Antibody mutations against a TfoX family protein

A helical lysine, flanked by aromatic rings of the starting antibody and paired with an aspartate, marks this site on a TfoX family protein from Sphingobacteriaceae. Beside it lies a patch of leucine and valine. All structures and binding outcomes here come from computation, and none has been measured.

Target: MKRMYDLQMADRIRELLVDHEDVIEKMMFNGLCFMVDDKMLICVTNDDLLCRIGEASAAEELGKGTCRQMIMRGRASKHFVYVPIEAAAHEKDLKYWVGLCLNFNPQAESSKRNK

Starting Fv: VH: QVQLQESGPGLVAPSQSLSITCTVSGFSLSSYNVNWVRQPPGKGLEWLGMIYSLGTTVYNSALKSRLSISKDNSKSQVFLKMNSLHTDDTARYYCARDEKFNMDYWGQGTTVTVSS VL: DIVLTQSPASLSASVGETVTITCRASGNILFNLAWYQQKQGKSPQLLVYYADMLEDGVPSRFSGSGSGTQYSLKINSLQPDDFGSYYCQHSLPPRTFGGGTKLEIK

Here is the predicted structure of the unmutated complex.
Amino acid sequence: MKRMYDLQMADRIRELLVDHEDVIEKMMFNGLCFMVDDKMLICVTNDDLLCRIGEASAAEELGKGTCRQMIMRGRASKHFVYVPIEAAAHEKDLKYWVGLCLNFNPQAESSKRNK
Amino acid sequence: QVQLQESGPGLVAPSQSLSITCTVSGFSLSSYNVNWVRQPPGKGLEWLGMIYSLGTTVYNSALKSRLSISKDNSKSQVFLKMNSLHTDDTARYYCARDEKFNMDYWGQGTTVTVSS
Amino acid sequence: DIVLTQSPASLSASVGETVTITCRASGNILFNLAWYQQKQGKSPQLLVYYADMLEDGVPSRFSGSGSGTQYSLKINSLQPDDFGSYYCQHSLPPRTFGGGTKLEIK
């Protein structure tokens, strides 16, 4: 069966979010996306984490060279970065990236309205 | 070896401004964030704010209108300025290195007394 | 802003005892909780970060746990060097500290 995302990384993120009641998993962005409060938080692909960290954090991390800019239809995203999965191999590093995503999530635009 | 050292005025009058310098060694300010924390005599710790390695700042919400954090990477110095001082601002002031939101190294702190 | 409530505010214990200090957050902070130790007259030192990860050089008799809104620091087999004050901290900006727990020798 063809893998669509890194299963072990997905399990690690699922564990970090276990106490959050409103986590929904969706296939998006060629991977498994974790949705928190109807907003994309983080997505796991085979090679990368797609992290929604907001403009300030994205600029900081891009300036450090720790991630890559997300390009969608020829336009650079200000809020999203790609992080290689091996860069989050250590639990401290995974918690860092998930933490940046969680910090931005209250400000993020919802992908849809839920009732 | 990583070191941070605070230097401040000691005694300041109410309504004046406080300026404290944090001098660092053993690491680059272009690679690490730096926090400011204070502790009034006999009381707990209070986070004042942080400057990111690239220069963005965030502040304690209650104190934001009176605080300014800046730095000079070439001098290895971080600066805290606080305006409109009250006697309640009497405290020991610390700077602390930050790595991925963990304050792993702290200075010894400097005491500032706000009194007429 | 997250408000952290520590308990107890003070605690007396003997060398060799095991103690637990708790920290309750005003909202869900999902592992973004650190613990700092401050010995009398000294600067704070990081003990635990991301709720349960021990800083390098901290003895394994210290452990952090918790999730959501409830967190704990456990100190097994107290040593004389462990007496002092302990602070929890919400580790994402804007940062806040708990009120502290003073651990005194009995």

Antibody residues are labelled HC (heavy chain) or LC (light chain) and numbered sequentially along each chain; unlabelled residues are the target's. Each mutant is built on and compared with the template, the best design so far.

LC Phe31Tyr adds a hydroxyl to a CDR-L1 ring resting against Leu16, Lys95, Val98 and Leu102. The mutant scores far below the template and is dropped. It cannot be placed reliably on the target, so its contacts are unknown, but this largely nonpolar patch may accommodate a hydroxyl poorly.

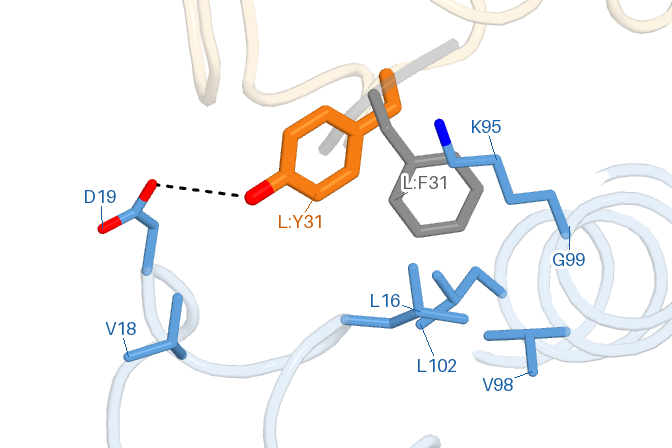
LC Phe31Tyr near Leu16, Lys95, Val98 and Leu102, with the old side chain gray, the new one orange and target residues blue. Here and below, any dashes link polar atoms that lie close in one sampled model; a bond that most other predictions lack is treated as absent in the text.

HC Tyr52Met and HC Ser53Gly alter CDR-H2, where the tyrosine leans on Glu60 and the serine hydrogen-bonds to it through side chain and backbone. The pair is predicted to strengthen binding greatly and enters the template. The methionine touches Ala56 and Glu60, and the glycine keeps the backbone bond. HC Leu54 now reaches Ala59, HC Thr56 meets Ala56, and HC Phe101 meets Gly99. Less bulk may let the loop settle against the helix, though neither mutation is tested alone.

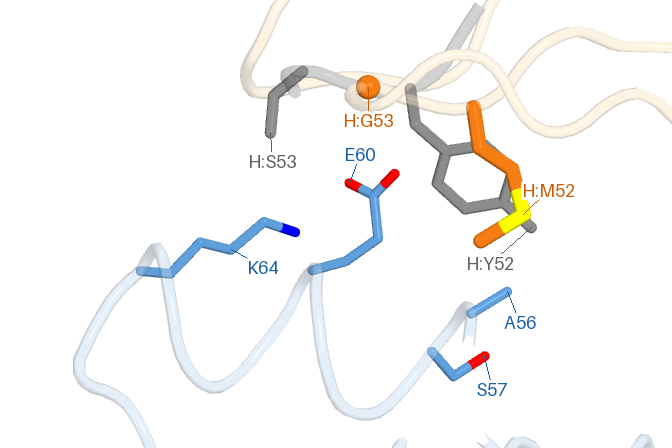
HC Tyr52Met and HC Ser53Gly beside Ala56, Ser57, Glu60 and Lys64.

HC Phe101Met and HC Met103Leu in CDR-H3 come with LC Leu30Thr and LC Met53Leu. HC Phe101 covers Tyr96, Gly99 and Leu100, while HC Met103 has no lasting contact. LC Leu30 touches Leu17, Asp19, His20 and Leu102, and LC Met53 touches Glu91 and Lys92. The set is computed to be favorable and is carried forward. HC Met101 and LC Leu53 retain their predecessors' partners, and LC Thr30 hydrogen-bonds to His20 while staying against Leu102. Packing is lost between LC Asn28 and Asp19, and between LC Phe31 and Gly99. Threonine may suit the polar target loop, but its share of the gain is unknown.

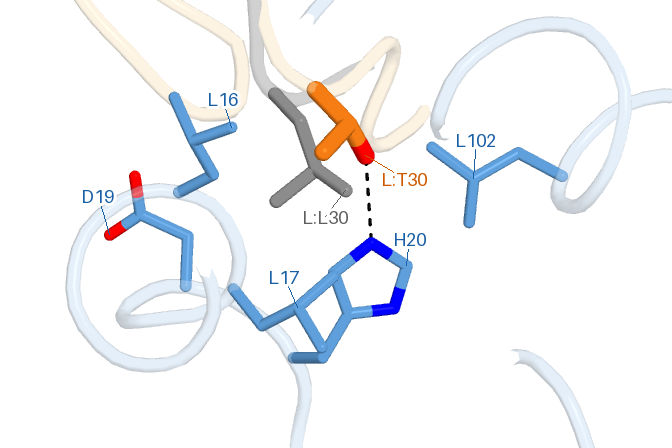
LC Leu30Thr beside Leu17, Asp19, His20 and Leu102.

LC Tyr49Ala and LC Tyr50Thr remove a framework ring lying on Lys92 and a CDR-L2 ring spanning Lys92, Lys95 and Tyr96. The mutant scores about level with the template, which stays. The alanine makes no stable contact, while the threonine keeps the packing and backbone hydrogen bond to Lys95. LC Thr30 loses packing against His20. A salt bridge gained between HC Glu99 and Lys92 may offset the losses.

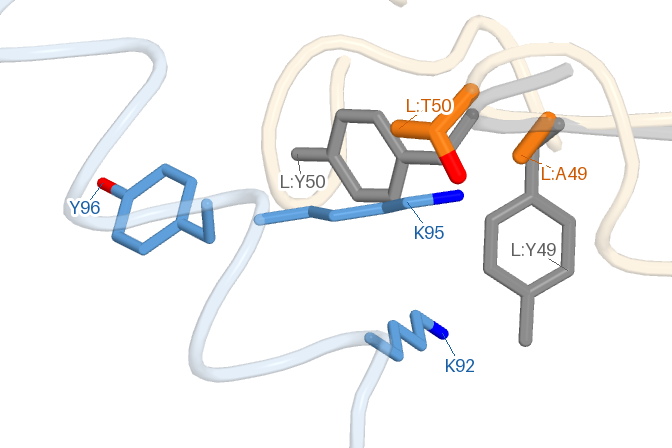
LC Tyr49Ala and LC Tyr50Thr beside Lys92, Lys95 and Tyr96.

HC Met52Lys, HC Leu54Arg, HC Lys100Ile and LC Phe31Tyr span the interface. They replace the CDR-H2 residues lying on Glu60, a lysine that bridges to Asp93 and touches Tyr96, and the ring on Leu16, Lys95 and Val98. The combination is computed to be strongly unfavorable and is discarded. The antibody sits differently: HC Lys52 pairs with Glu21 and Asp22, HC Arg54 pairs with Asp37 and Asp38, HC Ile100 meets Pro106, and LC Tyr31 hydrogen-bonds to Glu91. Given its effect alone, LC Phe31Tyr could explain the decline despite these new salt bridges.

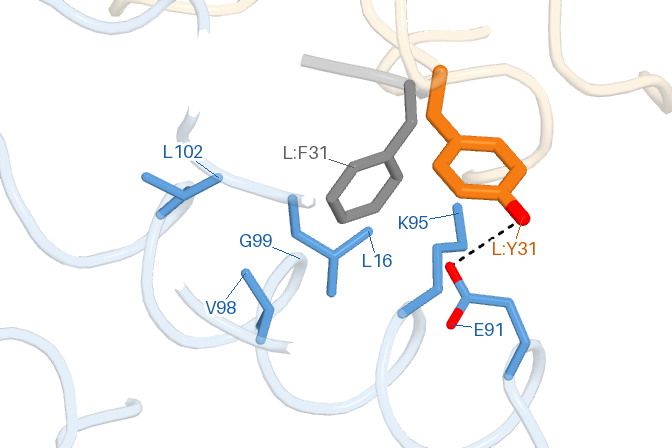
LC Phe31Tyr beside Leu16, Glu91, Lys95 and Val98.

LC Leu53Tyr changes a CDR-L2 contact with Glu91 and Lys92, and LC Pro93Asn changes a CDR-L3 residue grazing Asn103. Predicted binding is about the same, so the template stands. The tyrosine adds a hydrogen bond to the Lys92 backbone, LC Asn93 and LC Ser91 form backbone bonds with Asn103, and LC Leu92 leaves Gly99. The new bonds may merely replace bonds to water.

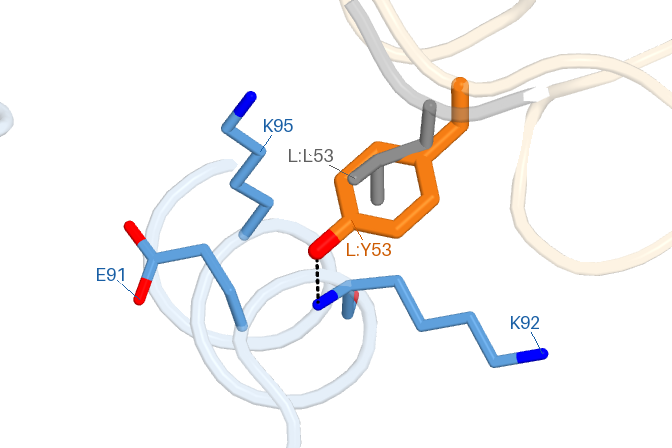
LC Leu53Tyr beside Glu91, Lys92 and Lys95.

HC Ser30Thr, HC Met52Tyr, HC Lys100Tyr and LC Arg95Lys replace, respectively, a serine skimming Glu60, a methionine against Glu60, the lysine paired with Asp93, and an arginine without a regular target partner. This mutant scores below the template and is not kept. HC Tyr100 lies against Lys92 and Tyr96 and hydrogen-bonds to Asp93, while the other mutated positions behave as before. HC Met101 loses Tyr96, Gly99 and Leu100. The missing salt bridge and CDR-H3 packing are plausible causes, though no mutation is isolated.

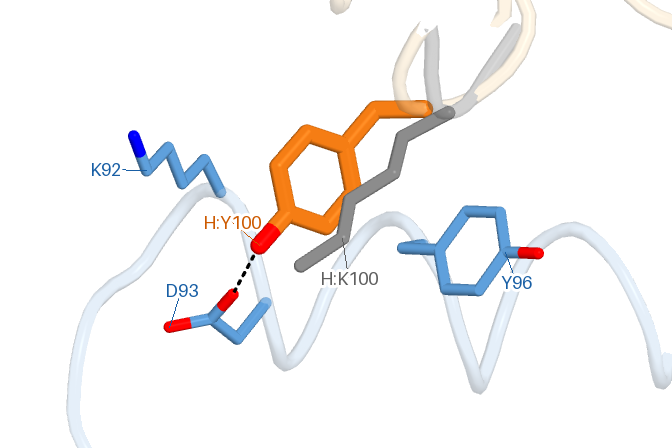
HC Lys100Tyr beside Lys92, Asp93 and Tyr96.

HC Ser31Lys changes a CDR-H1 residue whose backbone bonds to Lys64, and LC Asn28Tyr replaces a side chain bonded to the Asp19 backbone. The pair is computed to be roughly neutral and is left out. The Lys64 bond survives, as a backbone bond can, while the tyrosine only brushes Asp19 and Glu21. The asparagine's bond appears to contribute little.

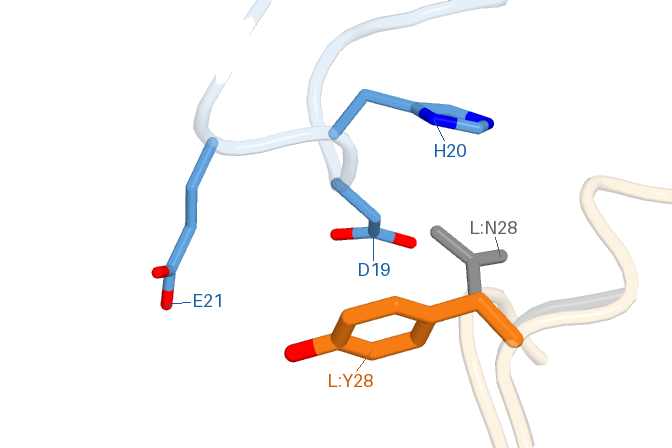
LC Asn28Tyr beside Asp19, His20 and Glu21.

LC Asn32Leu replaces a CDR-L1 amide that scarcely reaches Gly99 and Leu102. It is predicted to strengthen binding and joins the template. The leucine rests against both residues, although packing is lost from LC Thr30 to His20, LC Tyr49 to Lys92, and LC Leu92 to Gly99. Glycine leaves a hollow on a helix surface, and a nonpolar side chain probably fills this one better than an amide.

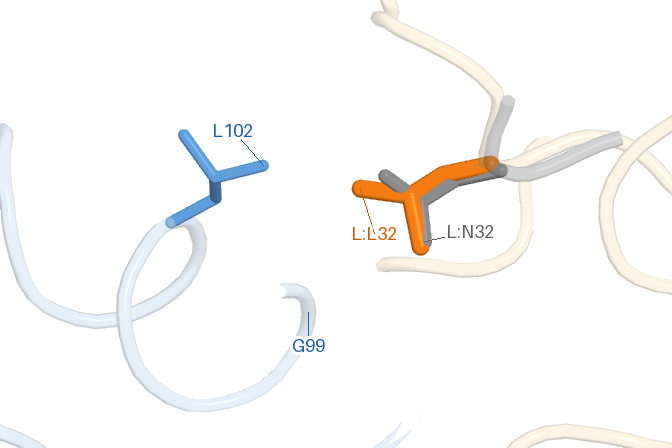
LC Asn32Leu beside Gly99 and Leu102.

LC Asn28Pro removes the amide that bonds to the Asp19 backbone and touches His20. Computed binding hardly changes, and the template is retained. Proline makes no persistent contact, but LC Thr30 regains its packing against His20, which may compensate.

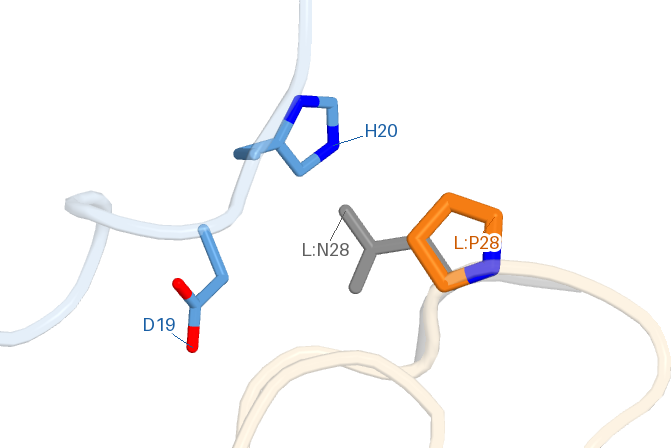
LC Asn28Pro beside Asp19 and His20.

LC Asp52Pro takes away the CDR-L2 carboxylate that forms a salt bridge with Lys95. The mutant scores about even with the template and is not adopted. Proline only grazes Lys95, and LC Asn28 gains a hydrogen bond to His20. The bridge may be worth little once the cost of shedding water is paid.

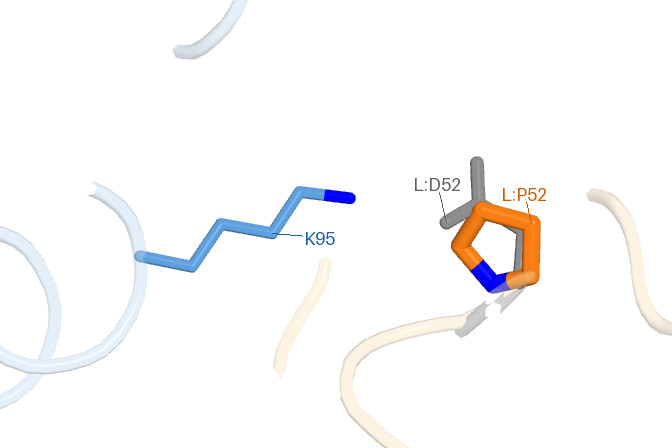
LC Asp52Pro beside Lys95.

HC Gly53Ser accompanies LC Thr30Ser, LC Phe31Leu and LC Leu92Val. The glycine bonds to Glu60, the threonine meets His20 and Leu102, the ring covers Leu16, Lys95 and Val98, and the leucine touches Leu102 and Asn103. Together they are predicted to weaken binding sharply, and none is kept. HC Ser53 still bonds to Glu60, but LC Ser30 retains only Leu102, LC Val92 only Asn103, and LC Leu31 just brushes Leu16. HC Leu54 also loses Ala59, and LC Leu32 loses Leu102. The smaller LC side chains probably leave the hydrophobic patch underfilled.

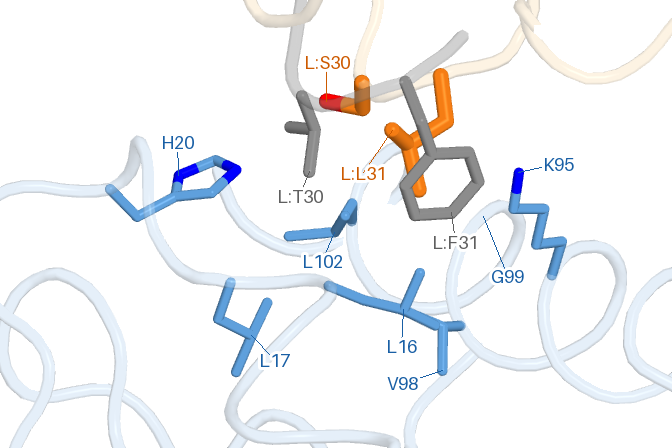
LC Thr30Ser and LC Phe31Leu beside Leu16, His20, Lys95, Val98 and Leu102.

HC Ser30Asp places a charge where serine skims Glu60, and LC Asp52Ser removes the partner of Lys95. The effect is computed to be about neutral, leaving the template unchanged. Each new residue touches its neighbour only lightly, and LC Asn28 again bonds to His20. This supports the inference that the Lys95 salt bridge is dispensable.

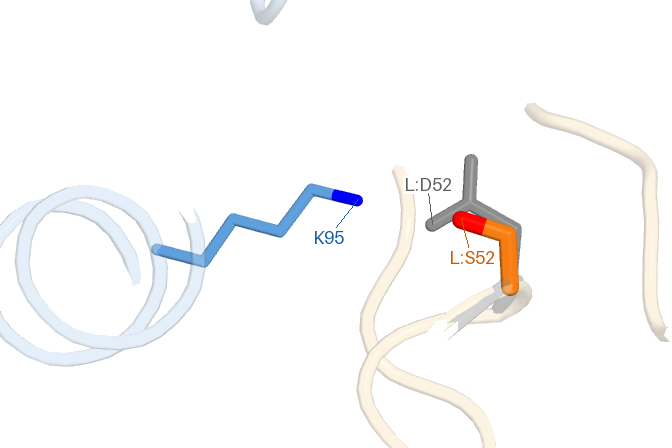
LC Asp52Ser beside Lys95.

HC Ser31Asp, HC Leu54Val, LC Tyr50Thr and LC Leu92Phe replace a serine near Lys64, a leucine on Ala59 and Glu60, the ring across Lys92, Lys95 and Tyr96, and a leucine on Leu102 and Asn103. The mutant scores far below the template and is set aside. HC Asp31 makes a backbone bond to Lys64, HC Val54 keeps its packing but loses the backbone bond to Glu60, and LC Thr50 holds only Lys95. LC Phe92 lies on Gly99, Leu100 and Asn103, while HC Met101 loses Leu100 and LC Leu32 loses Gly99. The new ring may crowd its neighbours, though the other mutations could share the cost.

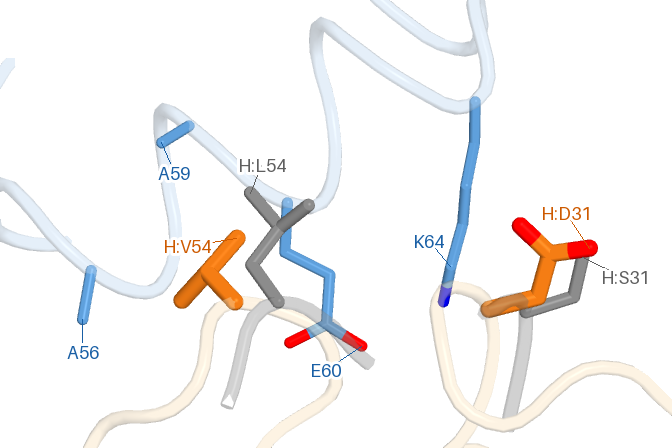
HC Leu54Val and HC Ser31Asp beside Ala56, Ala59, Glu60 and Lys64.

HC Gly53Asp, HC Thr56Leu, LC Phe31Ala and LC Tyr49Leu change the glycine bonded to Glu60, a threonine grazing Ala56, the ring on Leu16, Lys95 and Val98, and a tyrosine grazing Lys92. The set is computed to be highly unfavorable, and the template stays. No dependable arrangement emerges, so contacts cannot explain the result. Losing the ring and placing an acid beside Glu60 are both plausible costs.

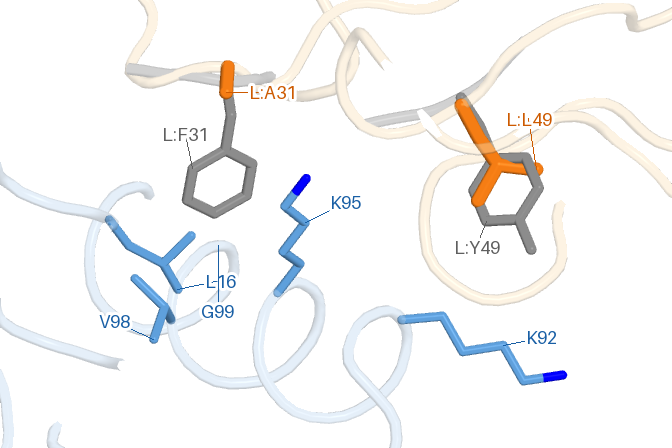
LC Phe31Ala and LC Tyr49Leu, overlaid on the template's pose, beside Leu16, Lys92, Lys95 and Val98.

The best design carries HC Tyr52Met, HC Ser53Gly, HC Phe101Met, HC Met103Leu, LC Leu30Thr, LC Asn32Leu and LC Met53Leu. It scores far above the start, with a confidently modelled interface.

Final Fv: VH: QVQLQESGPGLVAPSQSLSITCTVSGFSLSSYNVNWVRQPPGKGLEWLGMIMGLGTTVYNSALKSRLSISKDNSKSQVFLKMNSLHTDDTARYYCARDEKMNLDYWGQGTTVTVSS VL: DIVLTQSPASLSASVGETVTITCRASGNITFLLAWYQQKQGKSPQLLVYYADLLEDGVPSRFSGSGSGTQYSLKINSLQPDDFGSYYCQHSLPPRTFGGGTKLEIK

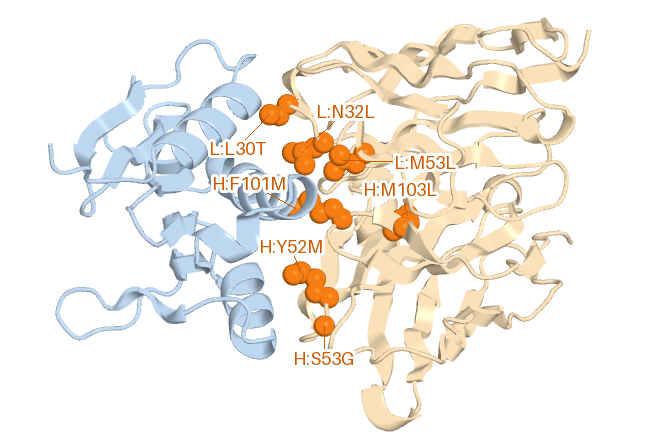
The whole final complex, with the target pale blue, the antibody pale orange and side chains that differ from the start as orange spheres.

The predictions favor well-fitted nonpolar cover over Leu16 and the helix face from Lys95 to Asn103: phenylalanine at LC 31 and leucine at LC 32, both supported by single mutations. Evidence from combined mutations favors leucine at LC 92 and methionine at HC 101 on that helix, lysine at HC 100 opposite Asp93, and threonine at LC 30 beside His20. It also favors methionine, glycine and leucine at HC 52 to 54, with backbone bonds to Glu60.

The predictions tolerate the replacements tried at LC 28 and LC 52, and show no clear reward for extra hydrogen bonds to Lys92 and Asn103. They argue most for leaving LC Phe31 alone, since every mutant altering it scores far below its template. More tentatively, they argue against removing the charge at HC 100, adding a side chain at HC 53, or changing the size of LC Leu92.